Designing a nanobody against a Bacteroidota DUF4160 protein

The nanobody covers a largely charged helix face and a neighbouring hydrophobic loop on its target, a DUF4160 domain-containing protein from Bacteroidota. All structures and outcomes here are a computer model's predictions, not laboratory measurements.

Target sequence: MPTILIINGYRFYFYSADKNEPAHVHVEKGNGDAKIWLEPIIKPKYFNNYKAKEKKEIVEIVSKNYQLLIDKWYEFFRK

Starting nanobody: QVQLQESGGGLVQAGGSLRLSCAASGNIDLLKQMGWYRQAPGKEREFVAAINTGGGTAYADSVKGRFTISRDNAKNTVYLQMNSLKPEDTAVYYCASLAGLYWGQGTQVTVSS

Predicted starting complex, target first:
């Protein structure tokens, strides 16, 4: 599972069990994890073991790095 | 942070149309995705539509084919064209940024039968 970013202790990485899934990113830090859709829009699918402030931080990081994450997704999975 | 100001709400008869606007300012990284949520009395807020700067859109099933979201990136303004309105569309409509992390004050839409 390639790690794309590590920011503020959050690890952003790709994992997809179904190669036809829309672009998304997985997040982990400590006991927390999350899955966030990137297309057609940024949409959290789930957050586990994160507080409200952490959820906000994660979504803000994804938004700031959106183009990098999208470009790396298609590079890794070849659309 | 961000500032979100909705306008364009009002009273309209069923079958009618309304166009909502949301003027946005502030941290541009937080405005790359904007959208609309709505809340009817006694109910939870629900997603309506969203658009990103690249033109990607998503809609709730209940509004597909009737509502159209658009944006003017130069003005940081997002629009919701609401056609074929139903009494069930009556709600306070909130402009939102970044998957609902930031909200405007809301604008009332009332659809009478």
């Amino acid at each position: 599972m390639p790690t794309i970013l590590i920011i503020n202790g959050y690890r952003f990485y790709f994992y997809s069990a179904d190669k036809n899934e829309p672009a998304h990113v997985h997040v982990e830090k400590g006991n927390g994890d999350a899955k966030i859709w990137l297309e057609p829009i940024i949409k959290p699918k789930y957050f586990n073991n994160y507080k409200a402030k952490e959820k906000k931080e994660i979504v803000e990081i994804v938004s700031k790095n959106y183009q990098l994450l999208i470009d790396k997704w298609y590079e890794f999975f070849r659309k | 942070q961000v500032q979100l100001q909705e306008s364009g709400g009002g009273l309209v008869q069923a079958g009618g149309s309304l166009r909502l606007s949301c003027a946005a300012s502030g941290n541009i990284d937080l405005l790359k995705q904007m959208g609309w949520y709505r809340q009817a009395p006694g109910k939870e807020r629900e997603f309506v539509a969203a658009i990103n700067t690249g033109g990607g859109t998503a809609y709730a099933d209940s509004v597909k084919g009737r509502f159209t979201i658009s944006r003017d990136n130069a003005k940081n303004t997002v629009y919701l064209q609401m056609n074929s309105l139903k009494p069930e569309d009556t709600a306070v409509y909130y402009c939102a940024s970044l998957a609902g992390l930031y909200w405007g004050q809301g604008t009332q839409v009332t659809v009478s039968s």

Residues are numbered sequentially along each chain, not by an antibody scheme. Each design makes one replacement in the template, the best nanobody so far.

Design 1. Binder A58 in CDR2 rests against target I41. What does A to V at position 58 do? Prediction: The nanobody is less likely to bind, by the model. No reliable placement emerges, perhaps because a branched hydrophobic side chain fits poorly beside the loop.

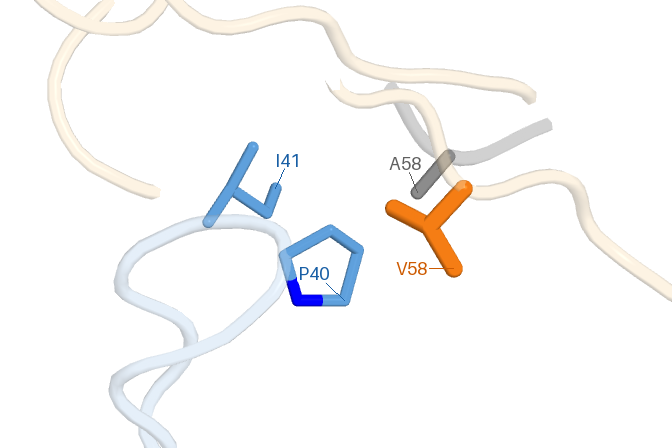
A to V at position 58 near target P40 and I41, with the old side chain gray, the new one orange and target residues blue. Here and below, any dashes link polar atoms that lie close in one sampled model; the text goes by what most predictions agree on, which may be fewer bonds.

Design 2. Binder D29 in CDR1 touches target K64 and makes a backbone hydrogen bond to target S63. How does D to K at position 29 fare? Prediction: This is a predicted loss. The binding geometry is uncertain, but the new positive charge may repel K64.

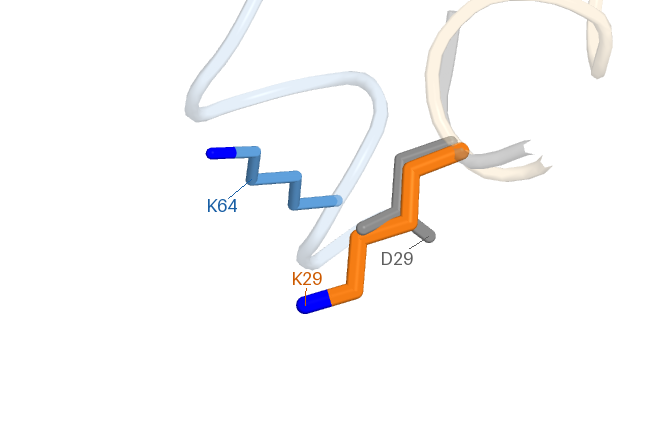
D to K at position 29, overlaid on the template's pose, near target K64.

Design 3. Binder L98 in CDR3 leans on target S63. What follows from L to N at position 98? Prediction: Modelled binding is about the same, and the template keeps leucine. Asparagine cannot be placed with confidence, so contacts offer no explanation.

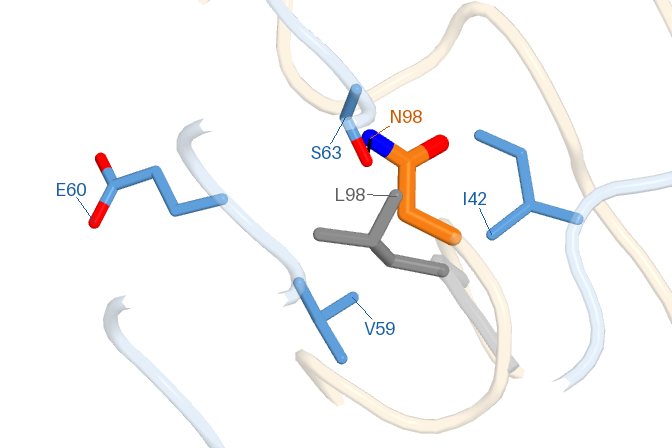
L to N at position 98, with target I42, V59, E60 and S63.

Design 4. Binder Q33 in CDR1 contacts target I41 and I42 and hydrogen-bonds to the I42 backbone. What about Q to W at position 33? Prediction: The replacement is predicted to destabilize the complex. No dependable pose results; tryptophan probably crowds the loop and forfeits the hydrogen bond.

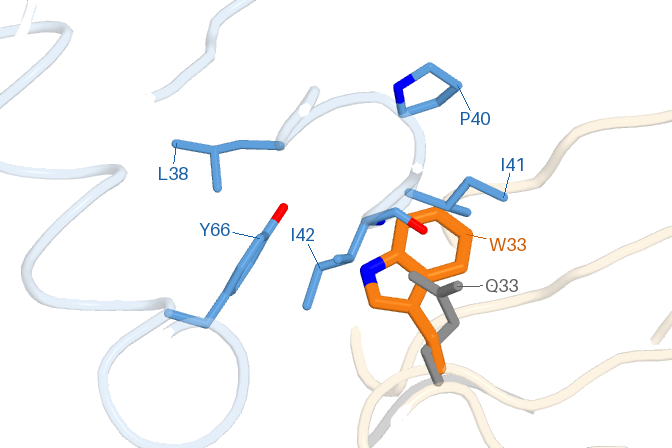
Q to W at position 33, overlaid on the template's pose, near target I41 and I42.

Design 5. With binder D29 beside target S63 and K64, what comes of D to Y at position 29? Prediction: The model sees little difference, and aspartate stays. Tyrosine's contacts are unresolved, though the result suggests that negative charge is dispensable here.

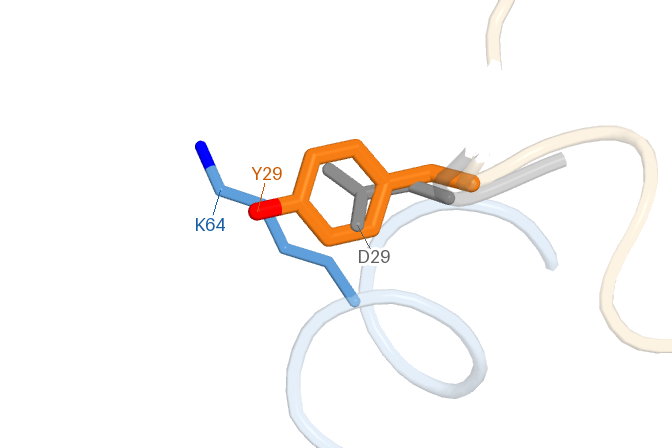
D to Y at position 29, beside target K64.

Design 6. Binder A58 offers target I41 a methyl group. How does A to D at position 58 compare? Prediction: It is a predicted gain and becomes the template. Aspartate touches target P40 and I41 and forms a salt bridge with target K43. That charge pairing, unavailable to alanine or valine, is the likely benefit.

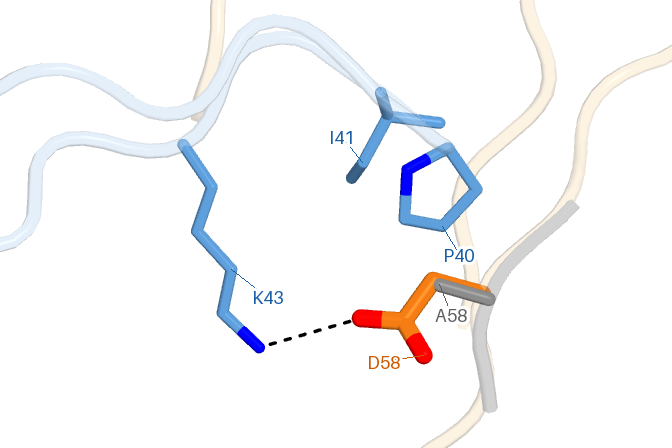
A to D at position 58, with target P40, I41 and K43.

Design 7. Binder L30 in CDR1 lies against target E60. What happens with L to K at position 30? Prediction: Computed binding hardly moves, so leucine remains. Lysine only grazes E60, suggesting that nearby opposite charges add little unless they actually pair.

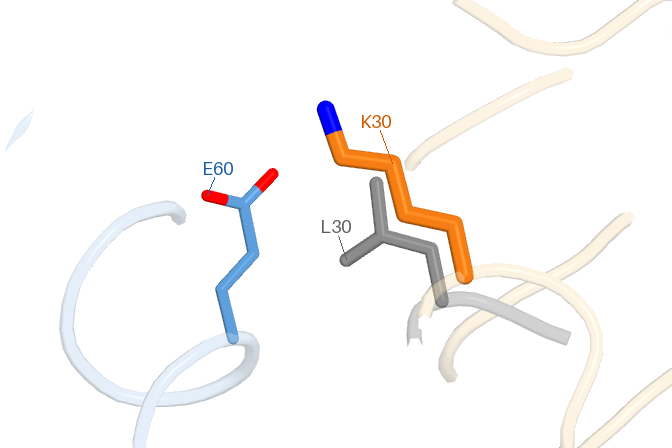
L to K at position 30, beside target E60.

Design 8. Binder N52 in CDR2 hydrogen-bonds to the backbone of target P40. What is the effect of N to V at position 52? Prediction: Valine is predicted to stabilize the complex and joins the template. It nestles against target I41 and Y66, a hydrophobic contact that plausibly outweighs the lost bond. Elsewhere, binder K32 meets Y66 and binder G56 gains a backbone hydrogen bond with P40, while binder Y102 loses a hydrogen bond to target K56.

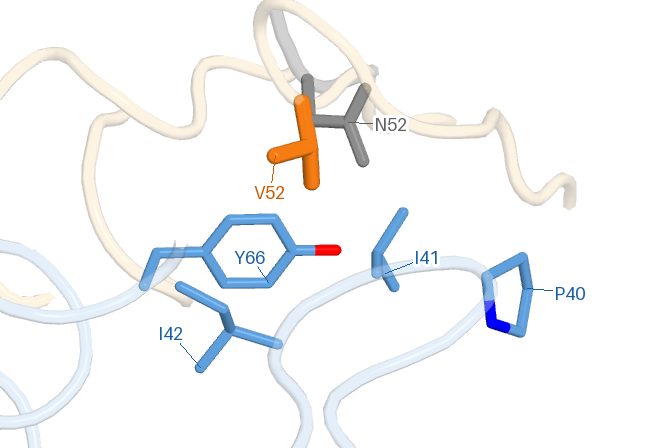
N to V at position 52, with target P40, I41, I42 and Y66.

Design 9. Binder Y102 in CDR3 rests on target K56 and hydrogen-bonds to target E60. Where does Y to K at position 102 lead? Prediction: The result is a large predicted loss. With no trustworthy pose the cause is unclear, but repulsion from K56 or removal of the ring may contribute.

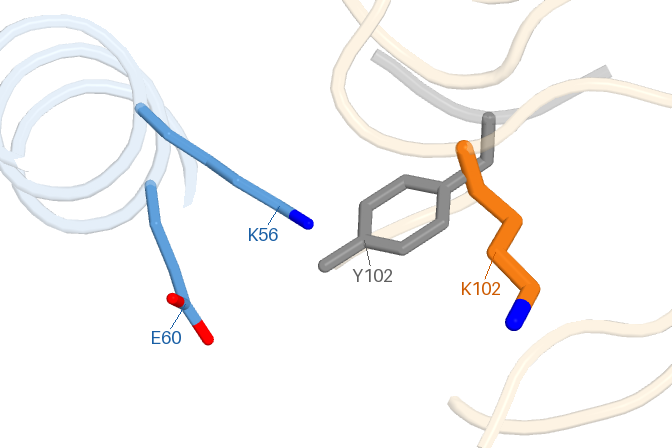
Y to K at position 102, with target K56 and E60.

Design 10. Binder Q33 still touches target I42 and bonds to its backbone. How does Q to F at position 33 turn out? Prediction: By the model, this design is far less likely to bind. Its placement is unsettled. Like tryptophan, phenylalanine is bulky and lacks the amide that seems to suit this backbone.

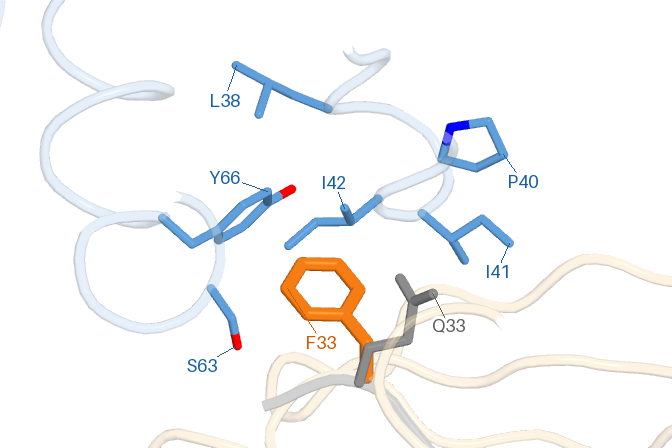
Q to F at position 33, near target I41, I42, S63 and Y66.

Design 11. Binder A50 in CDR2 sits against target I41. What does A to L at position 50 bring? Prediction: Leucine is predicted to destabilize the complex severely. No convincing arrangement appears, possibly because the space beside I41 holds little more than a methyl group.

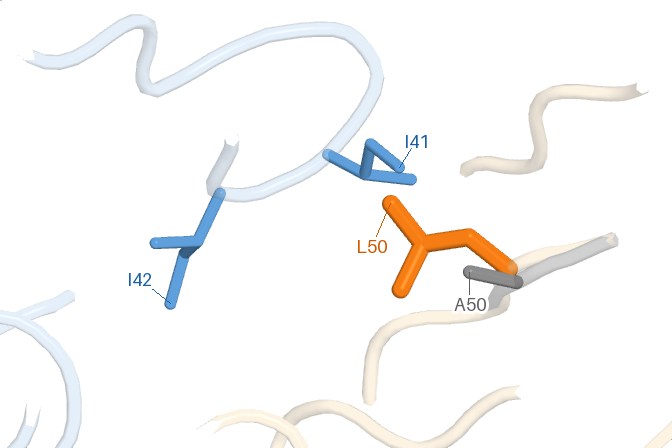
A to L at position 50, overlaid on the template's pose, near target I41 and I42.

Design 12. Binder L98 now contacts target E60 and S63. What about L to A at position 98? Prediction: A large predicted gain makes this the template. Alanine merely brushes target V59 and S63, but binder L30, A99 and L101 gain contacts with target K64, I42 and E60, respectively. Binder D29 and G56 lose their backbone hydrogen bonds to the target, and binder Y102 leaves target K56. Removing bulk may let the surrounding residues settle more snugly.

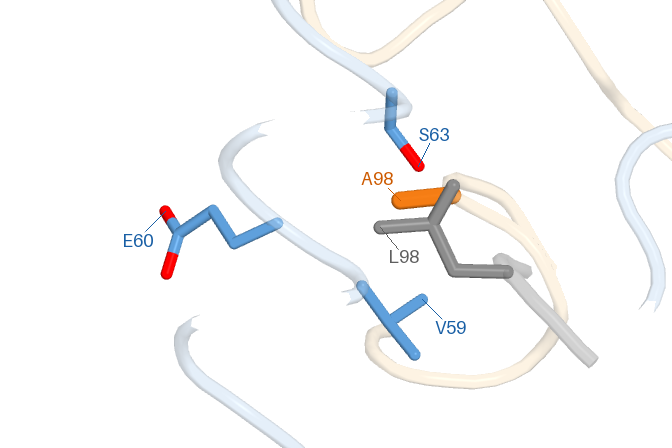
L to A at position 98, with target V59, E60 and S63.

Design 13. Binder A98 scarcely reaches target V59 and S63. What follows from A to K at position 98? Prediction: Binding becomes much less likely, by the model. The pose is indeterminate; a long, charged side chain probably overfills the space.

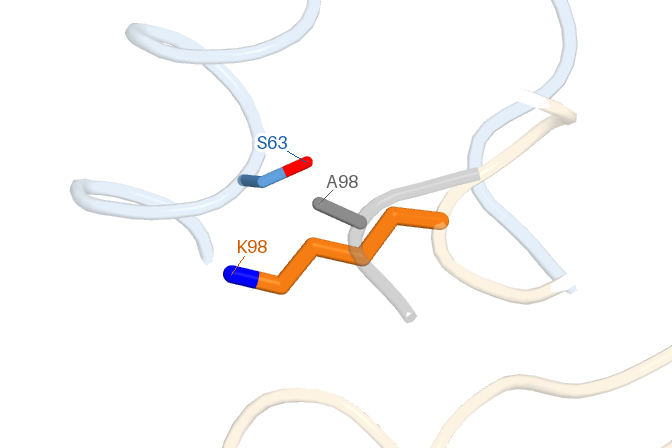
A to K at position 98, beside target S63.

Design 14. Binder V52 touches target I41 and Y66. How does the reversal, V to N at position 52, fare? Prediction: It is a predicted loss. Asparagine regains its bond to the target P40 backbone, while binder D58 loses contact with P40 and binder L30 with target E60. Hydrophobic packing again appears preferable here.

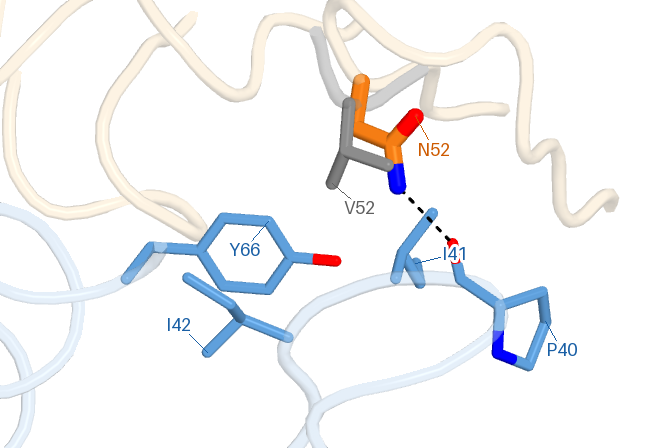
V to N at position 52, with target P40, I41, I42 and Y66.

Design 15. Binder I51 in CDR2 only skims target I41. What does I to L at position 51 do? Prediction: The complex is predicted to be strongly destabilized. There is no reliable pose, and so faint a contact cannot explain the result. Isoleucine may instead support the shape of CDR2.

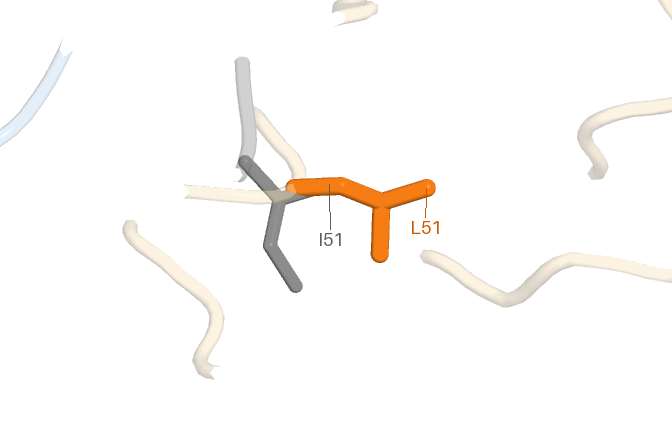
I to L at position 51, with no target residue near enough to draw.

Design 16. Binder D29 still lies against target K64. What comes of D to E at position 29? Prediction: Expected binding is essentially unchanged, and the template stands. Glutamate keeps the same contact and charge, so its extra length seems unimportant.

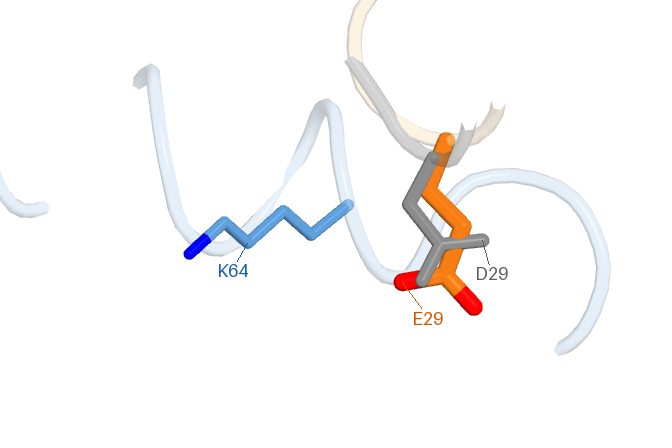
D to E at position 29, beside target K64.

Design 17. Binder T57 in CDR2 lightly brushes target P40 and I41. How does T to S at position 57 compare? Prediction: The model finds it about as likely to bind, and threonine stays. Serine is equally peripheral. Binder G56 regains its backbone bond with P40 while binder D58 loses its salt bridge to target K43, changes that may offset each other.

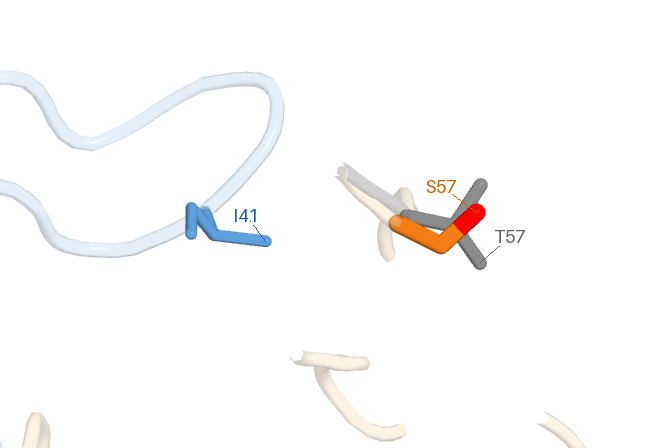
T to S at position 57, beside target I41.

Design 18. Binder Y102 hydrogen-bonds to target E60. What happens with Y to F at position 102? Prediction: There is no clear predicted gain or loss, so tyrosine is retained. Phenylalanine makes no consistent target contact, and binder L30 slips off E60. The hydroxyl's hydrogen bond apparently contributes little.

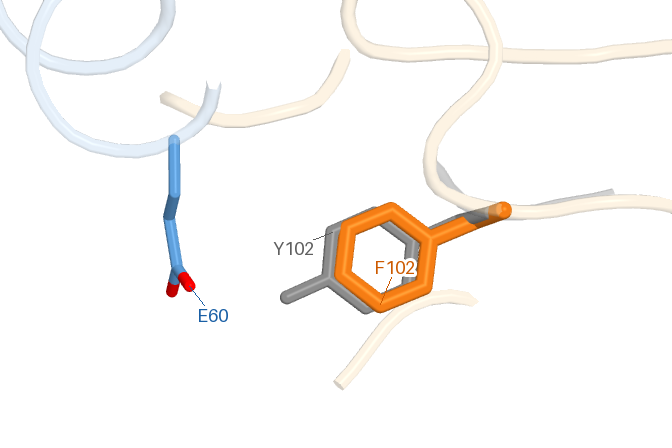
Y to F at position 102, beside target E60.

The best overall is design 12, carrying A to D at position 58, N to V at position 52 and L to A at position 98. By the model, it is far more likely to bind than the starting nanobody, although confidence in its interface is moderate.

Final sequence: QVQLQESGGGLVQAGGSLRLSCAASGNIDLLKQMGWYRQAPGKEREFVAAIVTGGGTDYADSVKGRFTISRDNAKNTVYLQMNSLKPEDTAVYYCASAAGLYWGQGTQVTVSS

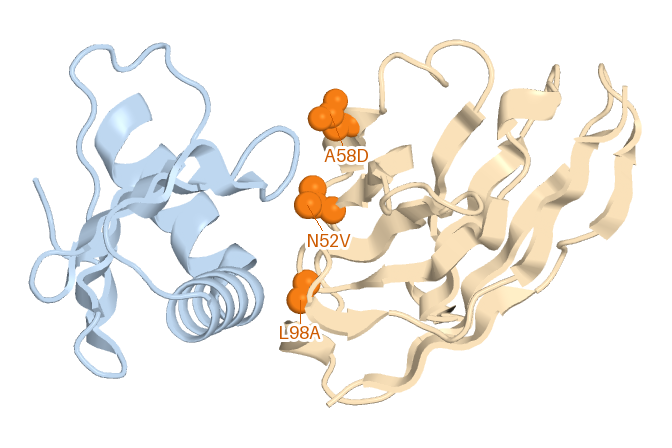
The final complex, with the target pale blue, the binder pale orange and the side chains that differ from the start as orange spheres.

What does this target want from a binder? The predictions favor a close hydrophobic fit around target I41, supplied by binder F47, a small A50 and V52, which also reaches target Y66. They favor glutamine at binder position 33 to bond with the target I42 backbone, and aspartate at 58 to pair with target K43. Along the helix, they favor alanine at binder position 98, with binder L30 and L101 covering target K56, V59, E60 and K64. In the binder, they argue against aromatic rings at 33, leucine at 50 or 51, asparagine at 52, valine at 58, and lysine at 29, 98 or 102.